Reshaping a nanobody against an Arcicella killer protein

The starting design was a nanobody that lay across helices, strands and loops near the N-terminus of its target, a plasmid maintenance system killer protein from Arcicella. All structures and outcomes here came from computer prediction, and none was confirmed by experiment.

Target: MIVEFISEELLNLYVGNQKGKPKFQESVLRQYRKVIDLMLSVESIADLRQFKSLNLHALERELVGKFAVRVNMKYRIVFSLIEDEIQIEGILVEDLTDYH

Starting nanobody: QVQLVESGGGLVQAGGSLRLSCAASGSISNVKAMGWYRQAPGKQRELVAAIVGRRITYYADSVKGRFTLSRDNAKNTVYLQMNSLKPEDTAVYYCNVKNNNFYWGQGTQVTVSS

In silico complex, binder last:
């Protein structure tokens, strides 16, 4: 799928160019990058659902229209779905955040 | 083991153009992302432009409309076309390639005189 990032910070976490004080342990970043790589490798959200360990689910209430996937026991990736100009299905990565 | 080599830097007058190239010293498989970063004296390295997967996904606001990132898949080479150069574009420019590993070039100096 196409993967875009809502912020430079989230892209920098993916490419290994973190700035300033570390916000995440390296094990979290390693898993974040693995999940992004998986998103790039699949063709649709339906393919991504096959990976049960990701616990892919739609979010509700103030986050309606967004999705989450698991990074570890504490962290998740929040994202929305997008299409590019040629209508290829894609993901907009919006946050790497804890469960609270 | 594999190194990225930047080329095409140099001295140019404001309003001029340069084209940066980034080539690998060996084969890099399963490339997930490629991009250009820059670091001016006394500043942190900043992201200039990036391709993630098959799409250009980022340009810094300061370079939008002036810089164009492109890729030659046959040569596995990434380019940065820099037009309408300004003195604030003066920096060392680094290319980056990511697969399961991170690869960084040694950098090429770009100097824009007023």
């Amino acid at each position: 799928m196409i993967v875009e990032f809502i912020s430079e910070e989230l892209l920098n976490l993916y490419v290994g160019n973190q700035k300033g004080k570390p916000k995440f342990q390296e094990s979290v970043l390693r898993q974040y990058r693995k999940v992004i790589d998986l998103m790039l490798s699949v063709e649709s959200i339906a393919d991504l659902r096959q990976f049960k360990s990701l616990n892919l689910h739609a979010l509700e209430r103030e986050l309606v229209g967004k999705f989450a996937v698991r990074v570890n026991m504490k962290y998740r990736i929040v994202f929305s779905l997008i299409e590019d100009e040629i209508q290829i299905e894609g993901i907009l990565v919006e946050d790497l955040t804890d469960y609270h | 083991q594999v190194q990225l080599v930047e080329s095409g830097g140099g001295l140019v007058q404001a309003g001029g153009s340069l084209r940066l190239s980034c080539a690998a010293s060996g084969s890099i498989s399963n490339v997930k992302a490629m991009g250009w970063y820059r670091q001016a004296p006394g500043k942190q390295r900043e992201l200039v432009a990036a391709i993630v997967g098959r799409r250009i996904t980022y340009y810094a606001d300061s370079v939008k409309g002036r810089f164009t990132l492109s890729r030659d898949n046959a040569k596995n080479t990434v380019y940065l076309q820099m037009n309408s150069l300004k003195p604030e574009d003066t920096a060392v420019y680094y290319c980056n390639v990511k697969n399961n590993n991170f690869y960084w070039g040694q950098g090429t100096q770009v100097t824009v005189s007023s």

Numbering runs sequentially along each chain, without an antibody scheme. The nanobody's CDR2 loop covered the target's first strand and nearby Glu8 and Leu11, CDR3 lay over Tyr14 and Val15, and CDR1 reached Asp37. Framework residues joined in, with Tyr37 hydrogen-bonding to the target's Asn12. Each step below modified the baseline, the best design up to that point. Substituted residues always belong to the nanobody, and their contacts to the target.

The first step combined Val52 to Ile, Thr57 to Leu, Asn100 to Tyr and Phe102 to Thr. Val52 had rested on Phe5 and Leu40, Thr57 on Glu4, and Phe102 on Val15, Gly16 and Arg33, while Asn100 grazed Asp37. The variant was predicted to bind less avidly than the baseline. The pose shifted, Ile52 moved to Tyr14, and the other three held no steady contact. Losing the nonpolar cover over Val15 may have contributed.

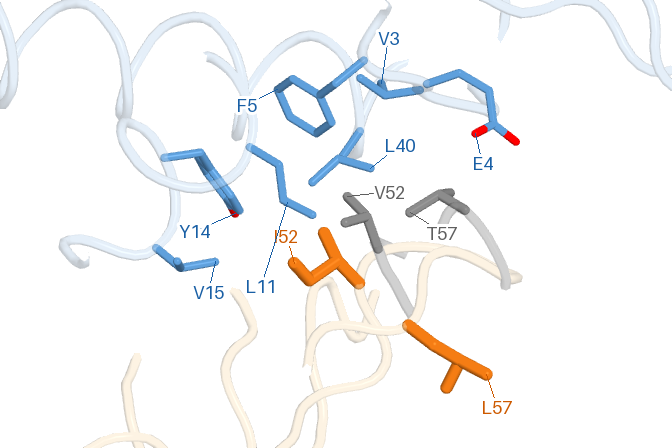
Val52 to Ile and Thr57 to Leu near Glu4, Phe5 and Tyr14, with old side chains gray, new ones orange and target residues blue. Here and below, any dashes link polar atoms that lie close in one sampled model; the text goes by what most predictions agree on, which may be fewer bonds.

Next came Val52 to Thr with Tyr58 to Gln. Tyr58 had hydrogen-bonded to Glu8 and packed against it and Leu11. In the model, the complex formed far less readily. No reliable pose emerged, perhaps because both substitutions put polar groups against hydrophobic surface.

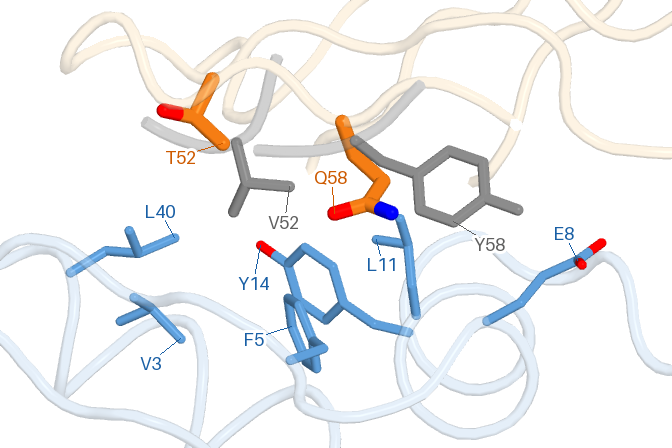
Val52 to Thr and Tyr58 to Gln, laid onto the earlier pose near Phe5, Glu8 and Leu11.

Lys32 to Leu and Val52 to Leu replaced the residues touching Asp37 and the Phe5 and Leu40 patch, respectively. The predicted complex bound far less tightly, and its arrangement was uncertain. Leucine cannot complement an aspartate's charge, and at position 52 it may have been the wrong shape.

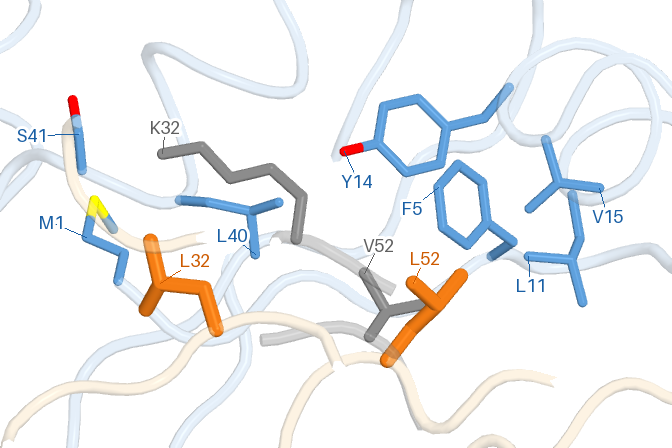
Val52 to Leu and Lys32 to Leu, with Phe5, Tyr14 and Leu40.

Tyr58 to Met and Phe102 to Leu exchanged two aromatic rings, one on Glu8 and Leu11, the other on Val15, Gly16 and Arg33. The pair was predicted to favor binding and became the baseline. Met58 packed on Ser7, Glu8 and Leu11, Leu102 kept Val15, and the nanobody's Arg45 gained a hydrogen bond to Asn17. Tyrosine's hydrogen bond was apparently dispensable, and flexible nonpolar side chains may have fitted more easily.

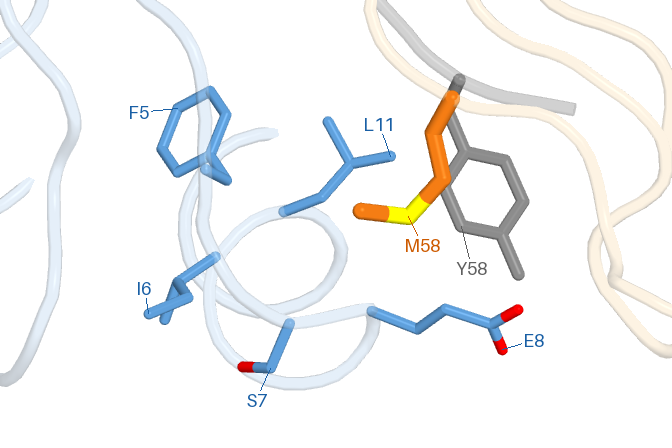
Tyr58 to Met beside Ser7, Glu8 and Leu11.

The following step made Ile56 to Asp, Thr57 to Ala, Met58 to Glu and Leu102 to Phe. The first two had no stable partners, while Met58 and Leu102 held the contacts just described. Together they pushed predicted binding downward. Phe102 recovered its original contacts, but Glu58 only brushed Phe5 and Leu11. A carboxylate beside hydrophobic residues and the acidic Glu8 was a plausible cost.

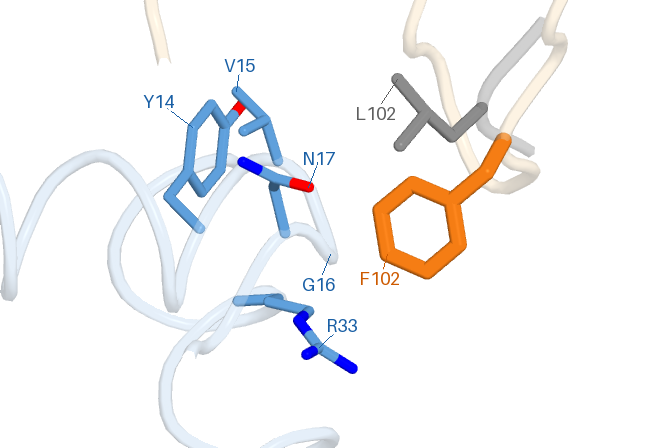
Leu102 to Phe beside Val15, Gly16 and Arg33.

Gly53 to Lys and Arg55 to Met changed residues that only skimmed Leu40 and Ile2, respectively. Computed affinity fell far below the baseline. Lys53 packed on Leu40 and hydrogen-bonded to its backbone, while Met55 found no lasting partner. These contacts did not explain so large a drop.

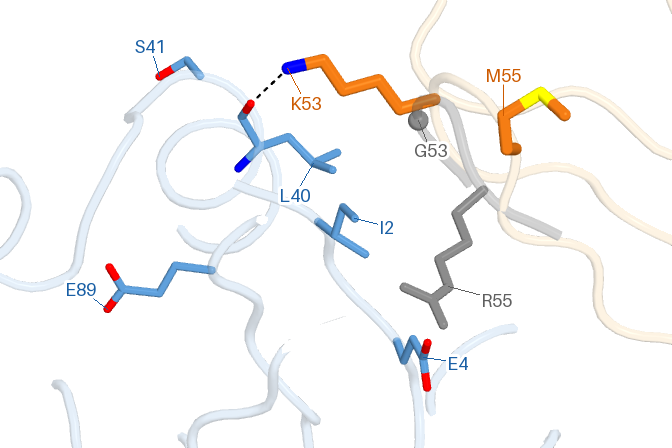
Arg55 to Met and Gly53 to Lys, with Ile2, Glu4 and Leu40.

Lys32 to Ile and Lys98 to Met replaced lysines lying against Asp37 and Tyr14, respectively. The variant was expected to bind far less avidly, and the model could not place it with confidence. Removing two positive charges near Asp37 may have cost electrostatic attraction.

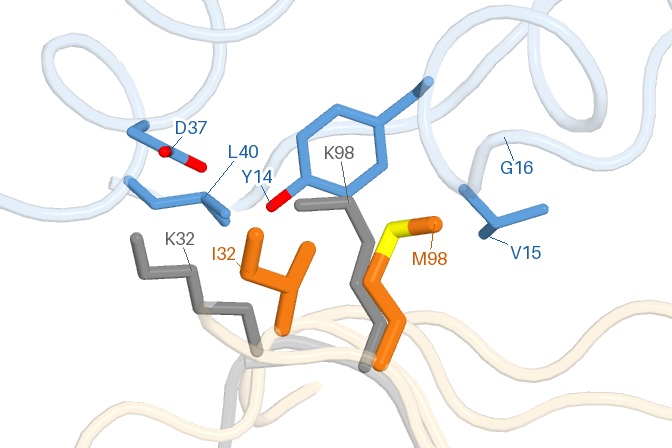
Lys32 to Ile and Lys98 to Met, laid onto the earlier pose near Tyr14 and Asp37.

Thr57 to Ala was then paired with Met58 to Leu. Thr57 had no steady contact, and Met58 lay on Ser7, Glu8 and Leu11. The modelled complex formed about as readily as before, so the baseline stayed. Leu58 kept Glu8 and Leu11, and Ala57 packed on Phe5 and made a backbone-to-backbone hydrogen bond with it. Position 58 seemed to tolerate either aliphatic side chain.

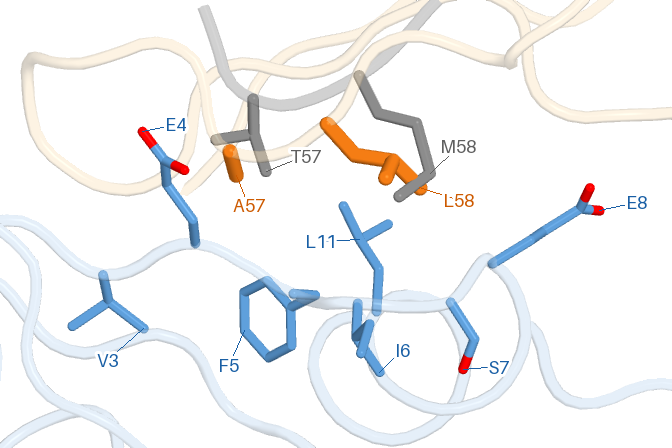
Met58 to Leu and Thr57 to Ala along Phe5, Glu8 and Leu11.

Ala33 to Val came with Ile56 to Pro. Ala33 had scarcely reached Tyr14 and Val15, and Ile56 had no regular partner. This complex was predicted to bind more tightly and became the baseline. Val33 packed on both Tyr14 and Val15, plausibly filling space that alanine left open. Pro56 made no steady contact but may have stiffened CDR2. Elsewhere, the nanobody's Leu47 gained a backbone hydrogen bond to Glu8, while Arg45 lost its bond to Asn17.

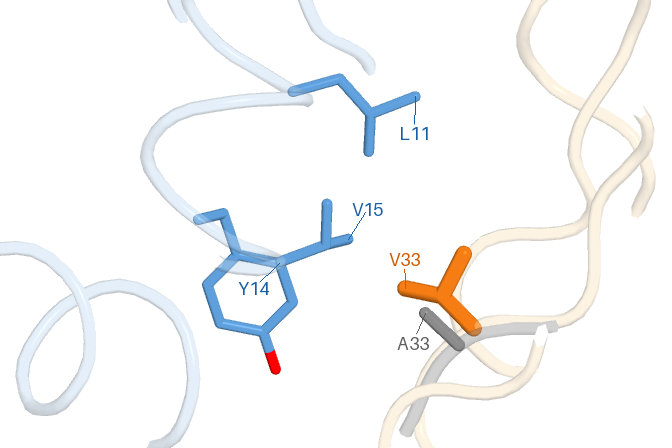
Ala33 to Val beside Tyr14 and Val15.

Another step combined Ala50 to Tyr, Val52 to Met, Arg55 to Leu and Lys98 to Val. In this baseline, Ala50 grazed Leu11, Val52 touched Phe5, Arg55 formed a salt bridge with Asp84, and Lys98 lay on Tyr14 and Val15. The set strongly disfavored binding in the model. Tyr50 packed on Leu11, Met52 on Phe5, Tyr14 and Leu40, and Leu55 on Ile2 and Glu4, while Val98 kept lysine's partners. However, the pose shifted and Met58 lost Phe5 and Leu11, suggesting that added bulk had displaced CDR2.

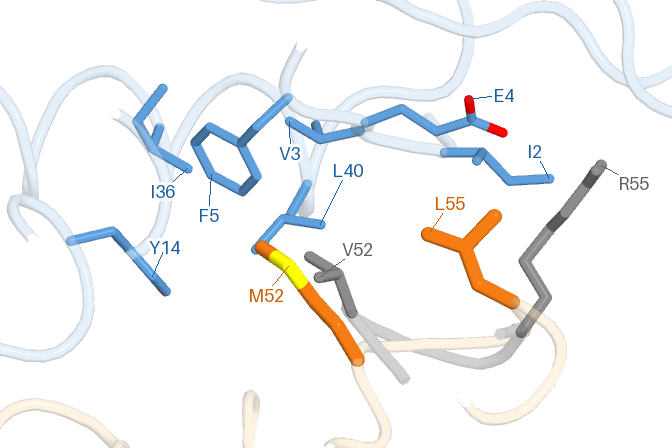
Val52 to Met and Arg55 to Leu near Ile2, Phe5, Tyr14 and Leu40.

Val33 to Thr and Leu102 to Ile altered two residues on Val15, which also touched Tyr14 and Asn17, respectively. They pushed computed binding sharply downward. Thr33 kept only Tyr14, and Ile102 touched Val15 and Arg33. The pose moved, breaking the nanobody's salt bridge from Lys32 to Asp37 and its hydrogen bond from Tyr37 to Asn12. The Val15 patch seemed sensitive to polarity, branching or both.

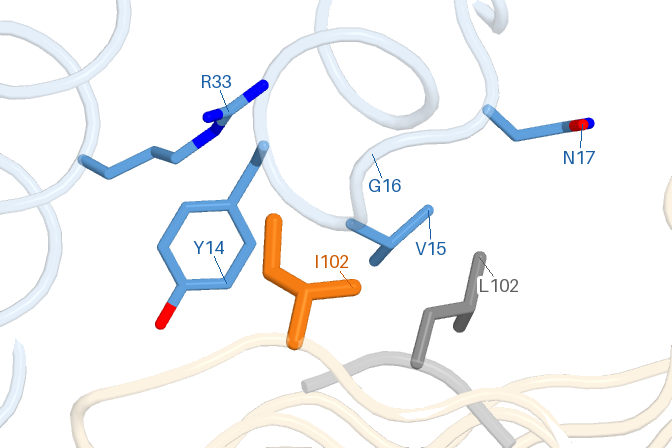
Leu102 to Ile beside Val15, Asn17 and Arg33.

Arg55 to Lys and Thr57 to Trp replaced the salt bridge partner of Asp84 and a residue now resting on Glu4. Predicted affinity dropped steeply. Lys55 touched Ile2 instead of Asp84, and Trp57 stayed on Glu4. The large ring gained no new partner and may have been awkward to accommodate along the strand.

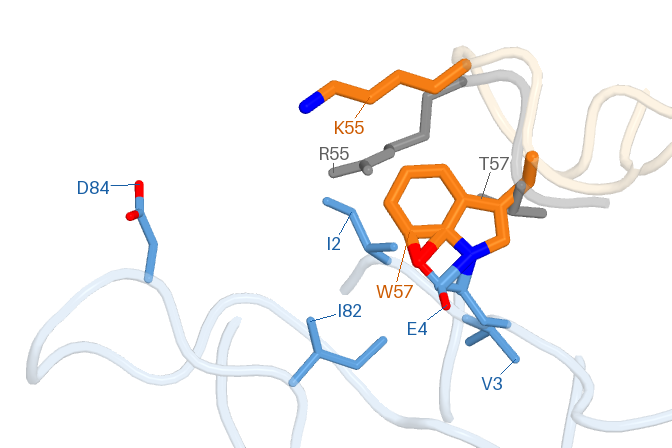
Thr57 to Trp and Arg55 to Lys, with Ile2, Glu4 and Asp84.

Met34 to Val, Arg55 to Gly, Thr57 to Ala and Asn96 to Met followed. Met34 and Asn96 had no steady contacts, while Arg55 and Thr57 met Asp84 and Glu4. The variant was predicted to bind more avidly and became the baseline. Met96 packed on Val15, Gly55 brushed Ile2, and Val34 and Ala57 had no stable partners. Val52 regained Leu40, and Met58 regained Ser7 and Glu8. The Asp84 salt bridge was evidently not essential. Extra cover on Val15 or a trimmer CDR2 could have helped, though neither was tested alone.

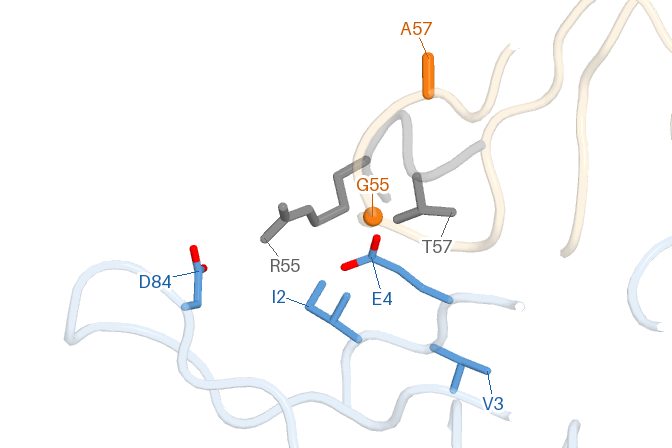
Arg55 to Gly and Thr57 to Ala near Ile2, Glu4 and Asp84.

Lys98 to Phe and Leu102 to His changed residues that shared Val15 and also touched Tyr14 and Gly16, respectively. The modelled complex formed less readily. The nanobody took a different pose, with Phe98 on Asp37 and Leu40, and His102 hydrogen-bonded to Asp37. Those contacts apparently did not make up for leaving Val15.

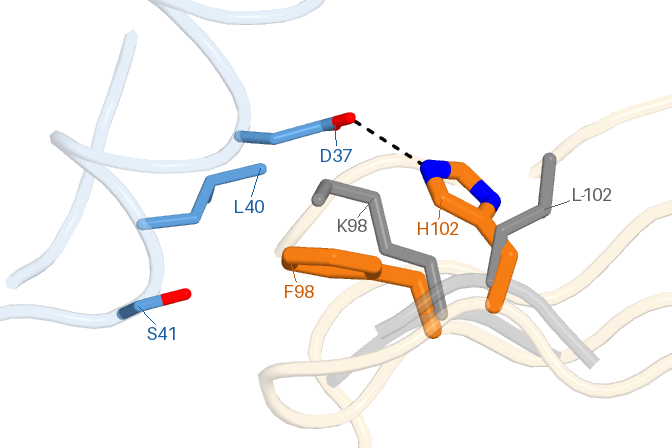
Lys98 to Phe and Leu102 to His near Asp37 and Leu40, with the old binder laid onto the new pose.

Lys32 to Arg, Pro56 to Glu, Lys98 to Thr and Leu102 to Ile came together. Lys32 had paired with Asp37, Pro56 now touched Glu4, and the other two flanked Val15. The complex was predicted to bind far less tightly. Arg32 kept the salt bridge and added Tyr14, but Glu56 lost Glu4, Thr98 lost Tyr14, and Ile102 lost Gly16. Thinner CDR3 packing and repulsion from Glu4 were both possible causes.

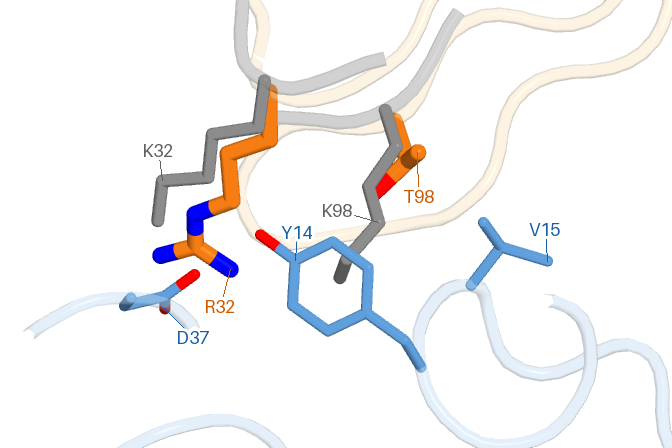
Lys32 to Arg and Lys98 to Thr beside Tyr14, Val15 and Asp37.

Val52 to Asp and Gly55 to Val replaced the residue on Phe5 and Leu40 and the one skimming Ile2. The pair heavily disfavored predicted binding and left no dependable pose. Burying a charge against that hydrophobic patch would probably be costly, and valine may not have suited a backbone shape open to glycine.

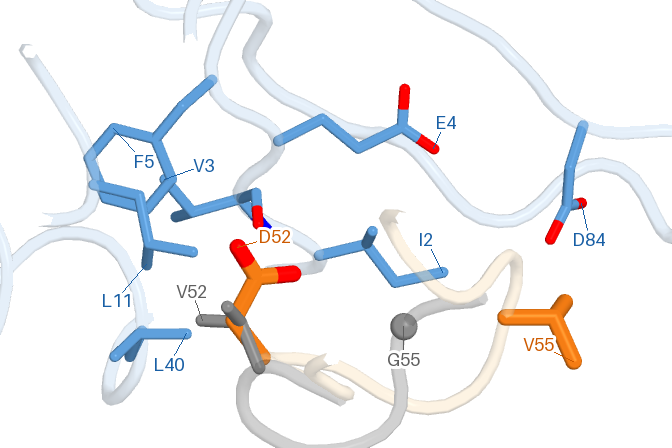
Val52 to Asp and Gly55 to Val near Ile2, Phe5 and Leu40.

The best design overall carried Val33, Val34, Gly55, Pro56, Ala57, Met58, Met96 and Leu102. It was predicted to bind far better than the start, with a confidently modelled interface.

Final nanobody: QVQLVESGGGLVQAGGSLRLSCAASGSISNVKVVGWYRQAPGKQRELVAAIVGRGPAMYADSVKGRFTLSRDNAKNTVYLQMNSLKPEDTAVYYCMVKNNNLYWGQGTQVTVSS

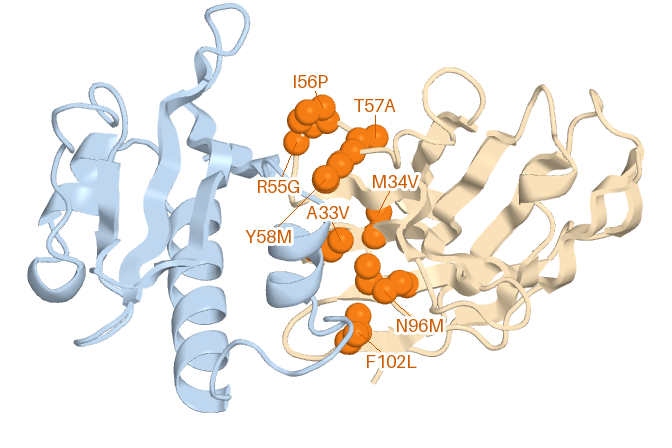
The final complex, with the target pale blue, the nanobody pale orange and side chains that differ from the start as orange spheres.

Every step changed several residues, so preferences at single positions remain inferences. The predictions favored nonpolar cover on the target's Tyr14 and Val15, supplied by the nanobody's Val33, Met96, Leu102 and the long stem of Lys98. They also favored a compact valine at 52 against Phe5 and Leu40, and methionine or leucine at 58 against Glu8 and Leu11. Lys32 paired with Asp37, while the framework's Tyr37, Leu47 and Trp104 held Asn12, Leu11 and Asn17, respectively. Along the target's first strand, the compact run of Gly55, Pro56 and Ala57 fared best.

The predictions argued against polar or charged side chains at 33, 52, 58 and 102, acids at 56, bulk at 50 and 57, and isoleucine at 102. Every variant that replaced Lys32, Val52 or Lys98 fared worse, even when the replacement added contacts.